# Side-chain substitutions in a minibinder against RcdA

The chemical problem at this site is how to cover a patch of nonpolar helix surface that is surrounded by charges. On the HTH-type transcriptional regulator RcdA from Capillimicrobium parvum, alanines, leucines and an isoleucine lie among arginines, glutamates and aspartates, so a binder must bury the greasy groups without stranding the charged ones.

Our binder is an 87-residue helical miniprotein. All structures and binding outcomes here are computer predictions, and none is measured.

Target sequence: MEQTAGPRRRRYDPARRERIAAAAIRVIARDGIDGLTHRAVAKEADVPLGSTSYHFGDMDELLRSAVELAEALNRDVLTEILERLEPERDLAAAMAGLVEELTVRQREQLMLDYELFLAARRRPNLREAARRWVDDGRALVRRFTADDITADTVSQVFEGLLVHAVVLGEPLEAARVEPLFRRALAG

Starting binder: MSKEEKIEDFEYILKAAIKMYKKTKDEENRKLLKETIKELAKNIKKFKEGKISAKEIAKDLAEDFMELKKRGVKINIRAFYKILSIL

Backbone model:
Amino acid sequence: MEQTAGPRRRRYDPARRERIAAAAIRVIARDGIDGLTHRAVAKEADVPLGSTSYHFGDMDELLRSAVELAEALNRDVLTEILERLEPERDLAAAMAGLVEELTVRQREQLMLDYELFLAARRRPNLREAARRWVDDGRALVRRFTADDITADTVSQVFEGLLVHAVVLGEPLEAARVEPLFRRALAG
Amino acid sequence: MSKEEKIEDFEYILKAAIKMYKKTKDEENRKLLKETIKELAKNIKKFKEGKISAKEIAKDLAEDFMELKKRGVKINIRAFYKILSIL
Repeated sequence: MEQTAGPRRRRYDPARRERIAAAAIRVIARDGIDGLTHRAVAKEADVPLGSTSYHFGDMDELLRSAVELAEALNRDVLTEILERLEPERDLAAAMAGLVEELTVRQREQLMLDYELFLAARRRPNLREAARRWVDDGRALVRRFTADDITADTVSQVFEGLLVHAVVLGEPLEAARVEPLFRRALAG
Repeated sequence: MSKEEKIEDFEYILKAAIKMYKKTKDEENRKLLKETIKELAKNIKKFKEGKISAKEIAKDLAEDFMELKKRGVKINIRAFYKILSIL
């Protein structure tokens, strides 16, 4: 890529701000939100300590950037549910498949989500985002169920399985959990 | 990260780039995506053979994704996050 700016831009990592934000996600997922410090993030991103301060003026700005990335990743979850539903409209299979994807292949994102969700107790700005996420997910599930109680039951089974997977460190296979969703849908 | 986990991530990124290509209409952006897809497919094979490092692949991918983002292409955020985590 030709640049009119000097060699400085070509020689610096052009994705450094993004790497620092991604590293913050990993720190939160591993150590909780209280573990989020410039030093921990700089170590995780393998960048100089001054680099984190240069790109993010304070810890609130870094947290905000990490939350924005997490929100973007979470919007992909809703898209994946819709894609899994498209061929067969089988909600039990779709939800079970998503449990497996999250607990086996996207565990770090899952842990981040629960750290941020719990932090919403003390951070009003996070609380509104958490409420919207919960409401959007339930509304999606509701479209494929007979009534509100069934939708709530399916959603609670889903959330409970994820909480257990996070707390107990146990990935969950779709075939193992699909019967739970079948039961929930049968009422 | 194990070698197998990195291969899975690179394959995810490849699928994401193909989806981005299918949704992109601008000819120059399609050209960049096509080149990214072809090079990544080749480099996944080389990575499996031990001929290229994961960081080398991730560096090239990060440059391409940042350029696509700059051009206004809607990039796949999960793929980008995986690239950044390997780098």

Each round is compared with the baseline, meaning the best design so far.

## Round 1: F80W

Binder F80, in helix 4, rests against target E18. In terms of predicted binding, F80W is an improvement over the starting design and becomes the baseline. Tryptophan keeps that contact and also reaches target A15, so its larger ring probably buries more surface.

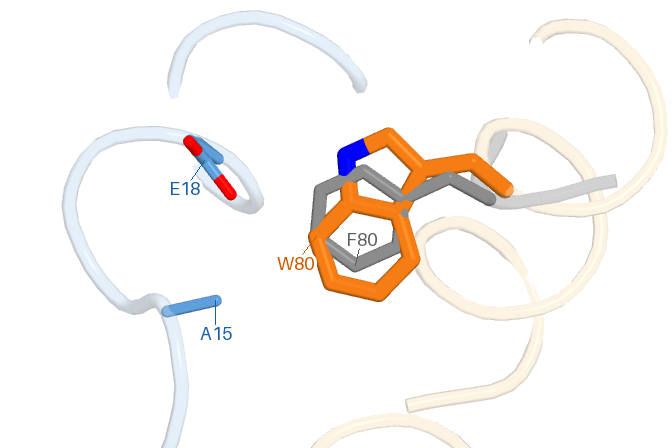
F80W beside target A15 and E18, with the old side chain gray, the new one orange and target residues blue. The close-ups each come from a single predicted structure, whose polar contacts are dashed; a bond that most other predictions lack is treated as absent in the text.

## Round 2: D60L

Binder D60, in helix 3, has no lasting contact with the target. Predicted affinity is essentially unaltered by D60L, so aspartate stays. Leucine finds no steady partner either, which likely leaves it nothing to bury.

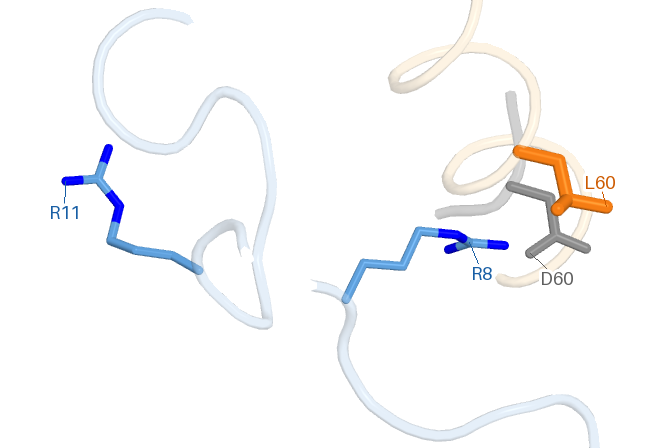
D60L with target R8 and R11.

## Round 3: I77Y

Binder I77, in helix 4, lies against target A72 and L73. The I77Y form is predicted to grip the target far more tightly and becomes the baseline.

Tyrosine keeps A72, gives up L73 and gains a backbone hydrogen bond with target D76. Binder Y12 and N76 now hydrogen-bond to target E80, while binder K69 loses its salt bridge to target E18. The gain may reflect this wider resettling as well as the ring itself.

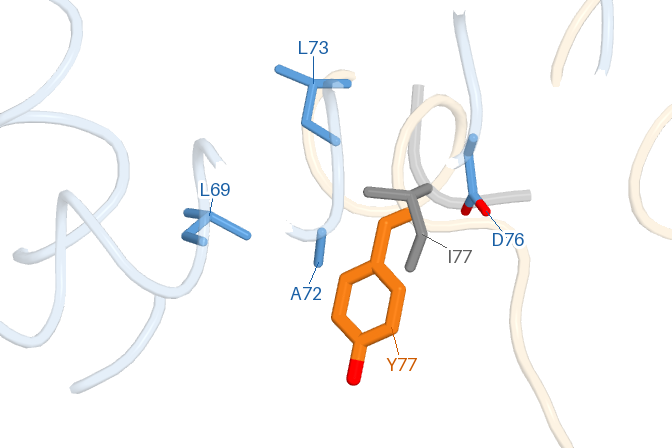
I77Y with target L69, A72, L73 and D76.

## Round 4: R78Y

Binder R78, in helix 4, lies across target L73 and V77 and forms a salt bridge with target E80. When R78Y is applied, modelled binding weakens, so arginine stays.

Tyrosine retains only V77, and binder N76 loses its bond to E80. Arginine probably suits this spot because its carbon chain covers nonpolar surface while its tip pairs with an acid.

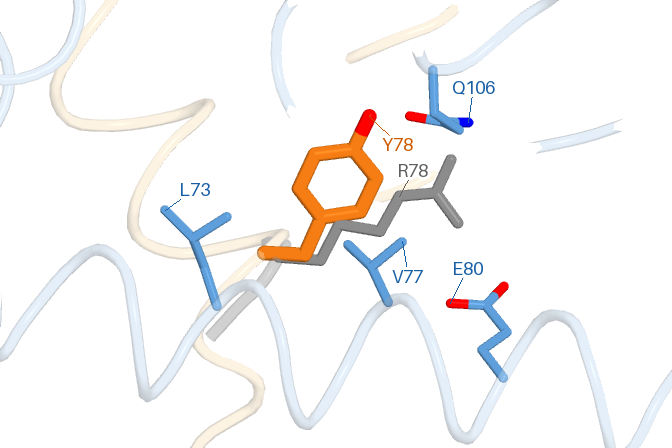
R78Y with target L73, V77, E80 and Q106.

## Round 5: Y12W

Binder Y12, in helix 1, hydrogen-bonds to target E80. For predicted binding, Y12W is neither a gain nor a loss, and the baseline stands.

Tryptophan only grazes E80, and binder N76 loses its bond there too, while binder R78 gains a salt bridge with target E101. Either the changes offset each other or those hydrogen bonds contribute little.

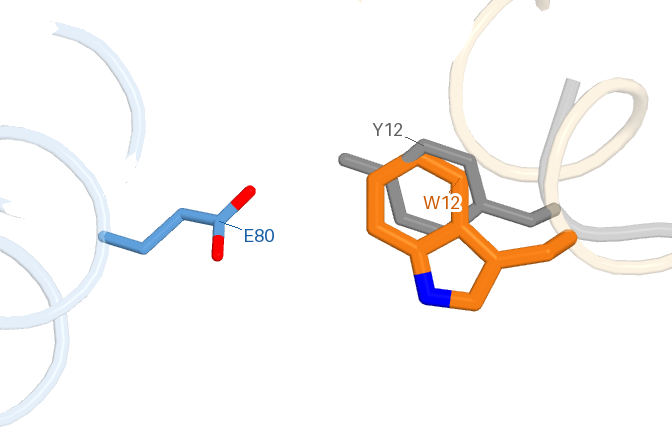
Y12W beside target E80.

## Round 6: Y77F

Binder Y77 contacts target A72 and has a backbone hydrogen bond with target D76. Predicted affinity is compromised by Y77F, so tyrosine stays.

Phenylalanine keeps both contacts, binder R78 settles against target E80, and binder N76 loses its bond to E80. That bond also vanished in round 5 at no net cost. The hydroxyl appears to matter, but the contacts don't show why.

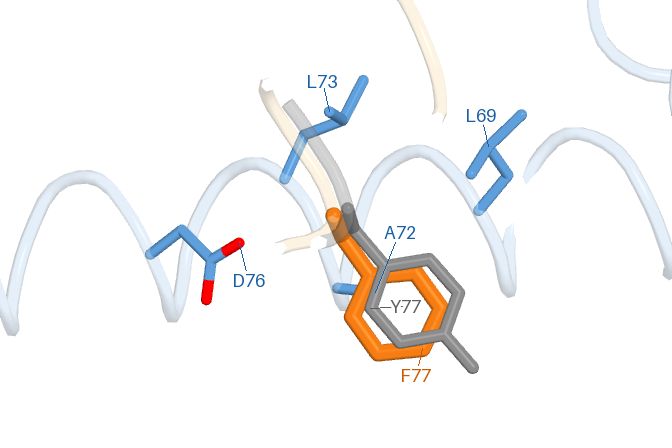
Y77F with target L69, A72, L73 and D76.

## Round 7: S85N and L87M

Binder S85, in helix 4, hydrogen-bonds to target R26, and the terminal L87 leans on target R19. The form with S85N and L87M is expected to hold the target more tightly, and both substitutions enter the baseline.

Asparagine keeps the hydrogen bond and adds packing against R26, while methionine stays on R19. Binder K19 loses its salt bridge to target E83. Fuller contact with R26 is a plausible reason for the gain, but neither substitution is tested alone.

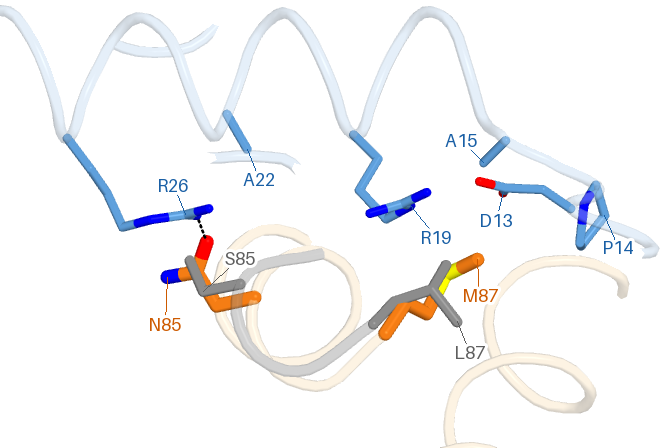
S85N and L87M with target D13, P14, A15, R19, A22 and R26.

## Round 8: L84R

Binder L84, in helix 4, nestles against target E18, R19 and A22. With L84R, predicted binding weakens sharply, and leucine stays.

The variant has no reliably modelled placement on the target, so its contacts are unknown. A long, charged side chain may simply not fit where leucine does, especially beside R19.

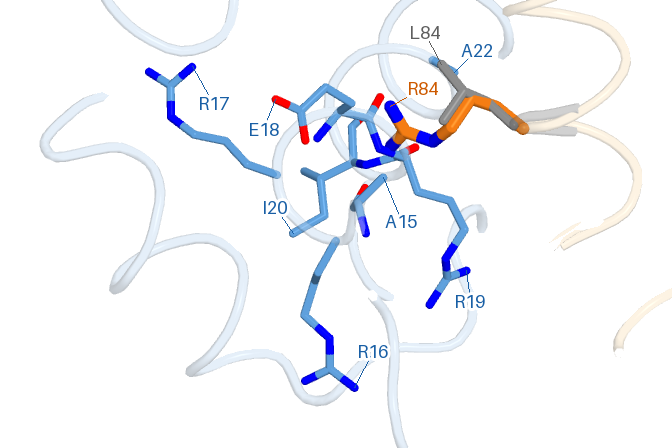
L84R laid onto the earlier design's pose, with target A15 through I20 and A22.

## Round 9: D60E and Y81L

Binder D60 now just brushes target R8, while Y81, in helix 4, covers target A22, I25 and L73. In predicted binding, D60E with Y81L is a large step backward, and neither is kept.

Glutamate has no steady partner, and leucine loses I25. Binder R78 shifts from target L73 and V77 toward D76 and Q106, and binder Y12 loses target E80, although the binder K19 salt bridge returns. Given round 2, losing the ring at 81 is the likelier cause, though it isn't isolated.

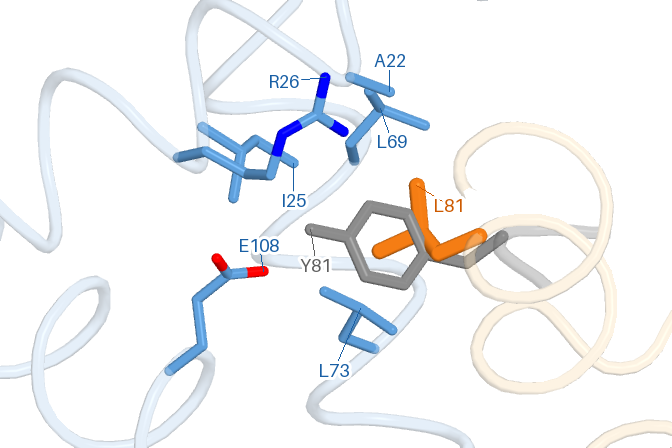
Y81L with target A22, I25, R26, L69, L73 and E108.

## Round 10: M87A

Binder M87 rests on target R19. Computed affinity is about the same with M87A, so the baseline keeps methionine.

Alanine hardly reaches R19, and binder K19 regains its salt bridge to target E83. A long side chain seems dispensable here, which hints that S85N mattered more in round 7.

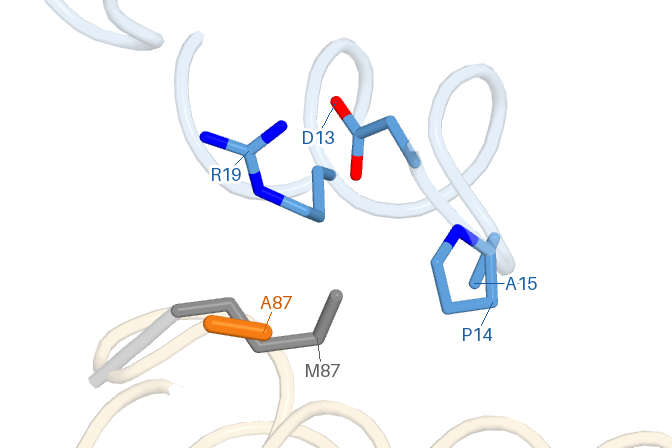
M87A with target D13, P14, A15 and R19.

## Round 11: E63L and I75S

Binder E63, in helix 3, forms a salt bridge with target R8 and lies against target P14. Binder I75, in the loop before helix 4, skims target D76. The form with E63L and I75S is predicted to grip less tightly and is dropped.

Leucine keeps P14 but loses the salt bridge, and serine still skims D76. Binder M66 loses target E18, while binder Y77 gains packing on D76. Isoleucine may help brace the binder's loop, but the two effects can't be separated.

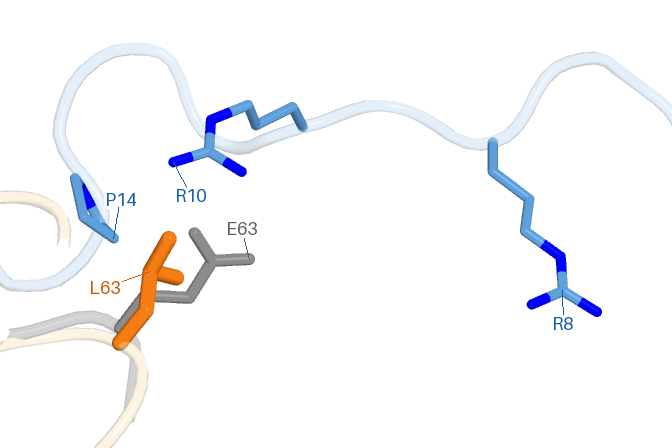
E63L with target R8, R10 and P14.

## Round 12: L84F

Binder L84 sits against target E18, R19 and A22. When L84F is applied, predicted binding falls steeply, so leucine stays.

Phenylalanine keeps those neighbors and adds target A15, and binder Y77 picks up target L73. These added contacts don't explain a loss. Perhaps the ring is too bulky for helix 4 to seat properly.

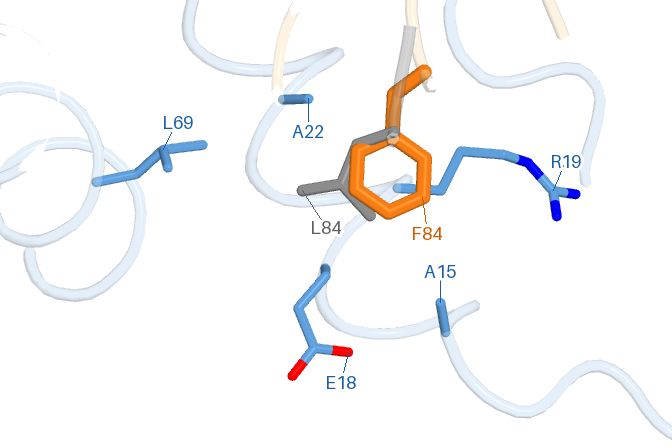
L84F with target A15, E18, R19, A22 and L69.

## Round 13: D60Y

Binder D60 makes only glancing contact with target R8. D60Y neither helps nor hurts predicted binding and is not kept. Tyrosine merely brushes target R9, so, as with leucine, the position seems too peripheral to matter.

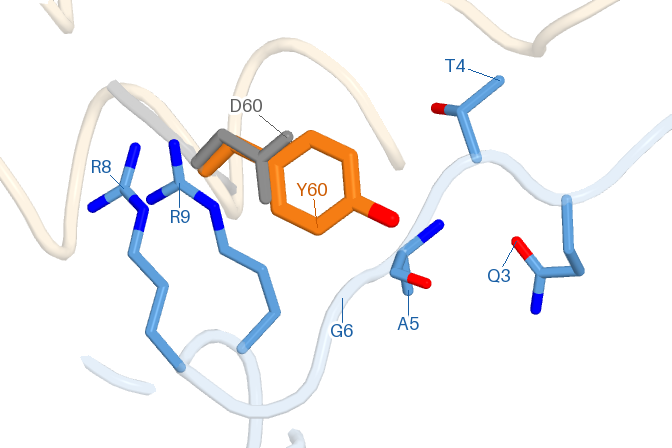
D60Y with target Q3, T4, A5, G6, R8 and R9.

## Round 14: E63S

Binder E63 pairs with target R8 and contacts target P14. Expected affinity is essentially unchanged by E63S, and glutamate stays.

Serine loses the salt bridge and only grazes target R10 and P14. An ion pair with a loop residue may be worth little when water competes for both charges.

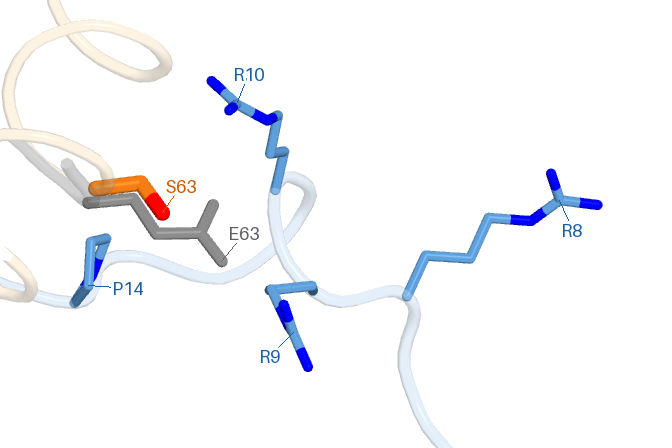
E63S with target R8, R9, R10 and P14.

## Round 15: L84M

Binder L84 is seated on target E18, R19 and A22. The L84M form is predicted to hold the target much less tightly and is dropped.

Methionine keeps those contacts and reaches target A15, which binder M66 loses. Arginine, phenylalanine and methionine all extend farther than leucine, so I infer that this spot needs a compact shape and that hydrophobicity alone isn't enough.

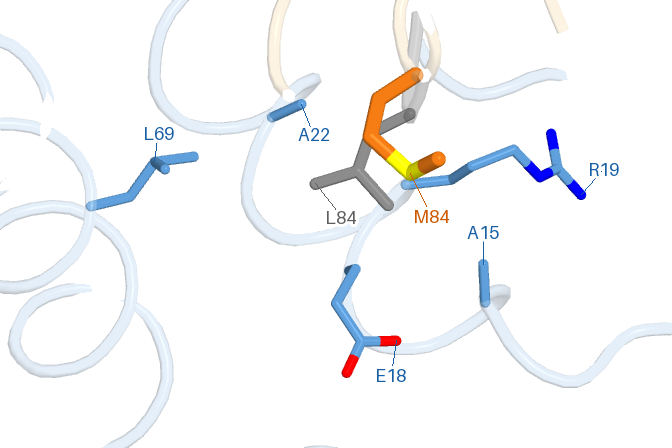
L84M with target A15, E18, R19, A22 and L69.

## Round 16: E63R and Y81A

Binder E63 contacts target R8 and P14, and binder Y81 spans target A22, I25 and L73. With E63R and Y81A, modelled binding weakens greatly, and neither is kept.

Arginine just brushes target R9, and alanine retains only a faint contact with L73. Binder R78 again leaves target L73 and V77, and a new salt bridge from binder K23 to target E83 doesn't make up the loss. The parallel with round 9 suggests that Y81 both covers the nonpolar patch and positions R78, though R63 could also be repelled by the target's arginines.

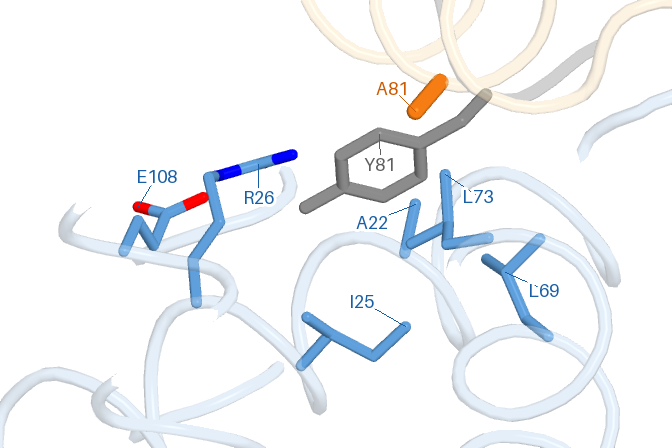
Y81A with target A22, I25, R26, L69, L73 and E108.

## Round 17: E63A

Binder E63 has its salt bridge to target R8 and its contact with P14. With E63A, predicted binding persists about unchanged, and the baseline stands.

Alanine keeps P14 without the salt bridge. As with serine, the charge appears dispensable, which points toward I75S in round 11 without proving it.

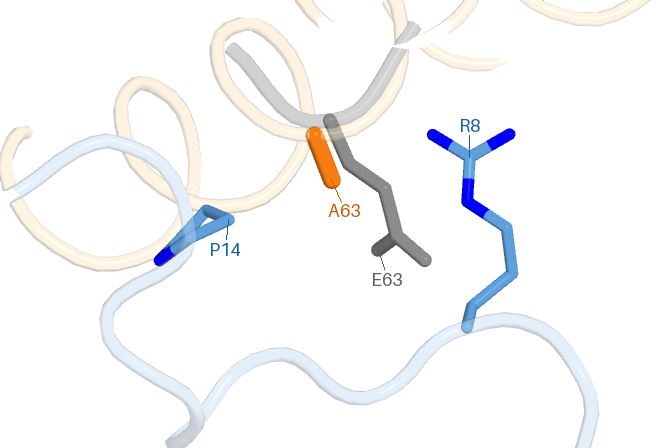
E63A with target R8 and P14.

## What this target wants from a binder

The best design is the one from round 7, carrying I77Y, F80W, S85N and L87M. It is predicted to bind far better than the start, with a confidently modelled interface.

Final binder: MSKEEKIEDFEYILKAAIKMYKKTKDEENRKLLKETIKELAKNIKKFKEGKISAKEIAKDLAEDFMELKKRGVKINYRAWYKILNIM

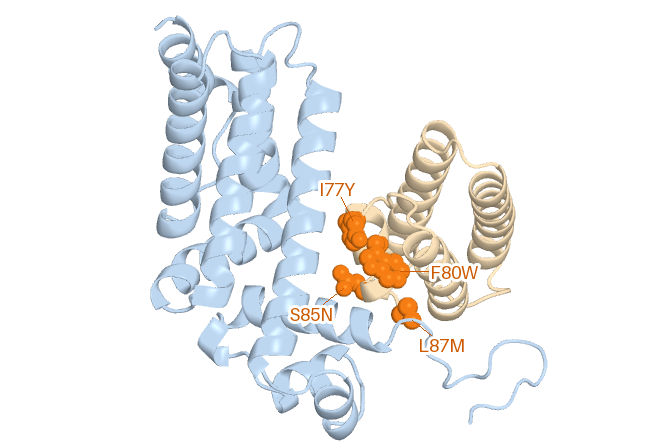
The final complex, with the target pale blue, the binder pale orange and the side chains that differ from the start as orange spheres.

The predictions favor an interface carried by binder helix 4. They favor tyrosine at 77, hydroxyl included, by target A72 and D76, and arginine at 78 to cross target L73 and V77 and pair with E80. Tryptophan suits position 80, over target A15 and E18, and leucine suits 84, against target E18, R19 and A22. Tyrosine at 81, over target A22, I25 and L73, and asparagine at 85, by target R26, also look favorable, though that evidence comes from paired substitutions.

Binder positions 12, 60, 63 and 87 tolerate the single substitutions tried, with no predicted gain. The predictions argue against longer or bulkier side chains at 84, tyrosine at 78, phenylalanine at 77 and, less certainly, shrinking 81 or putting serine at 75.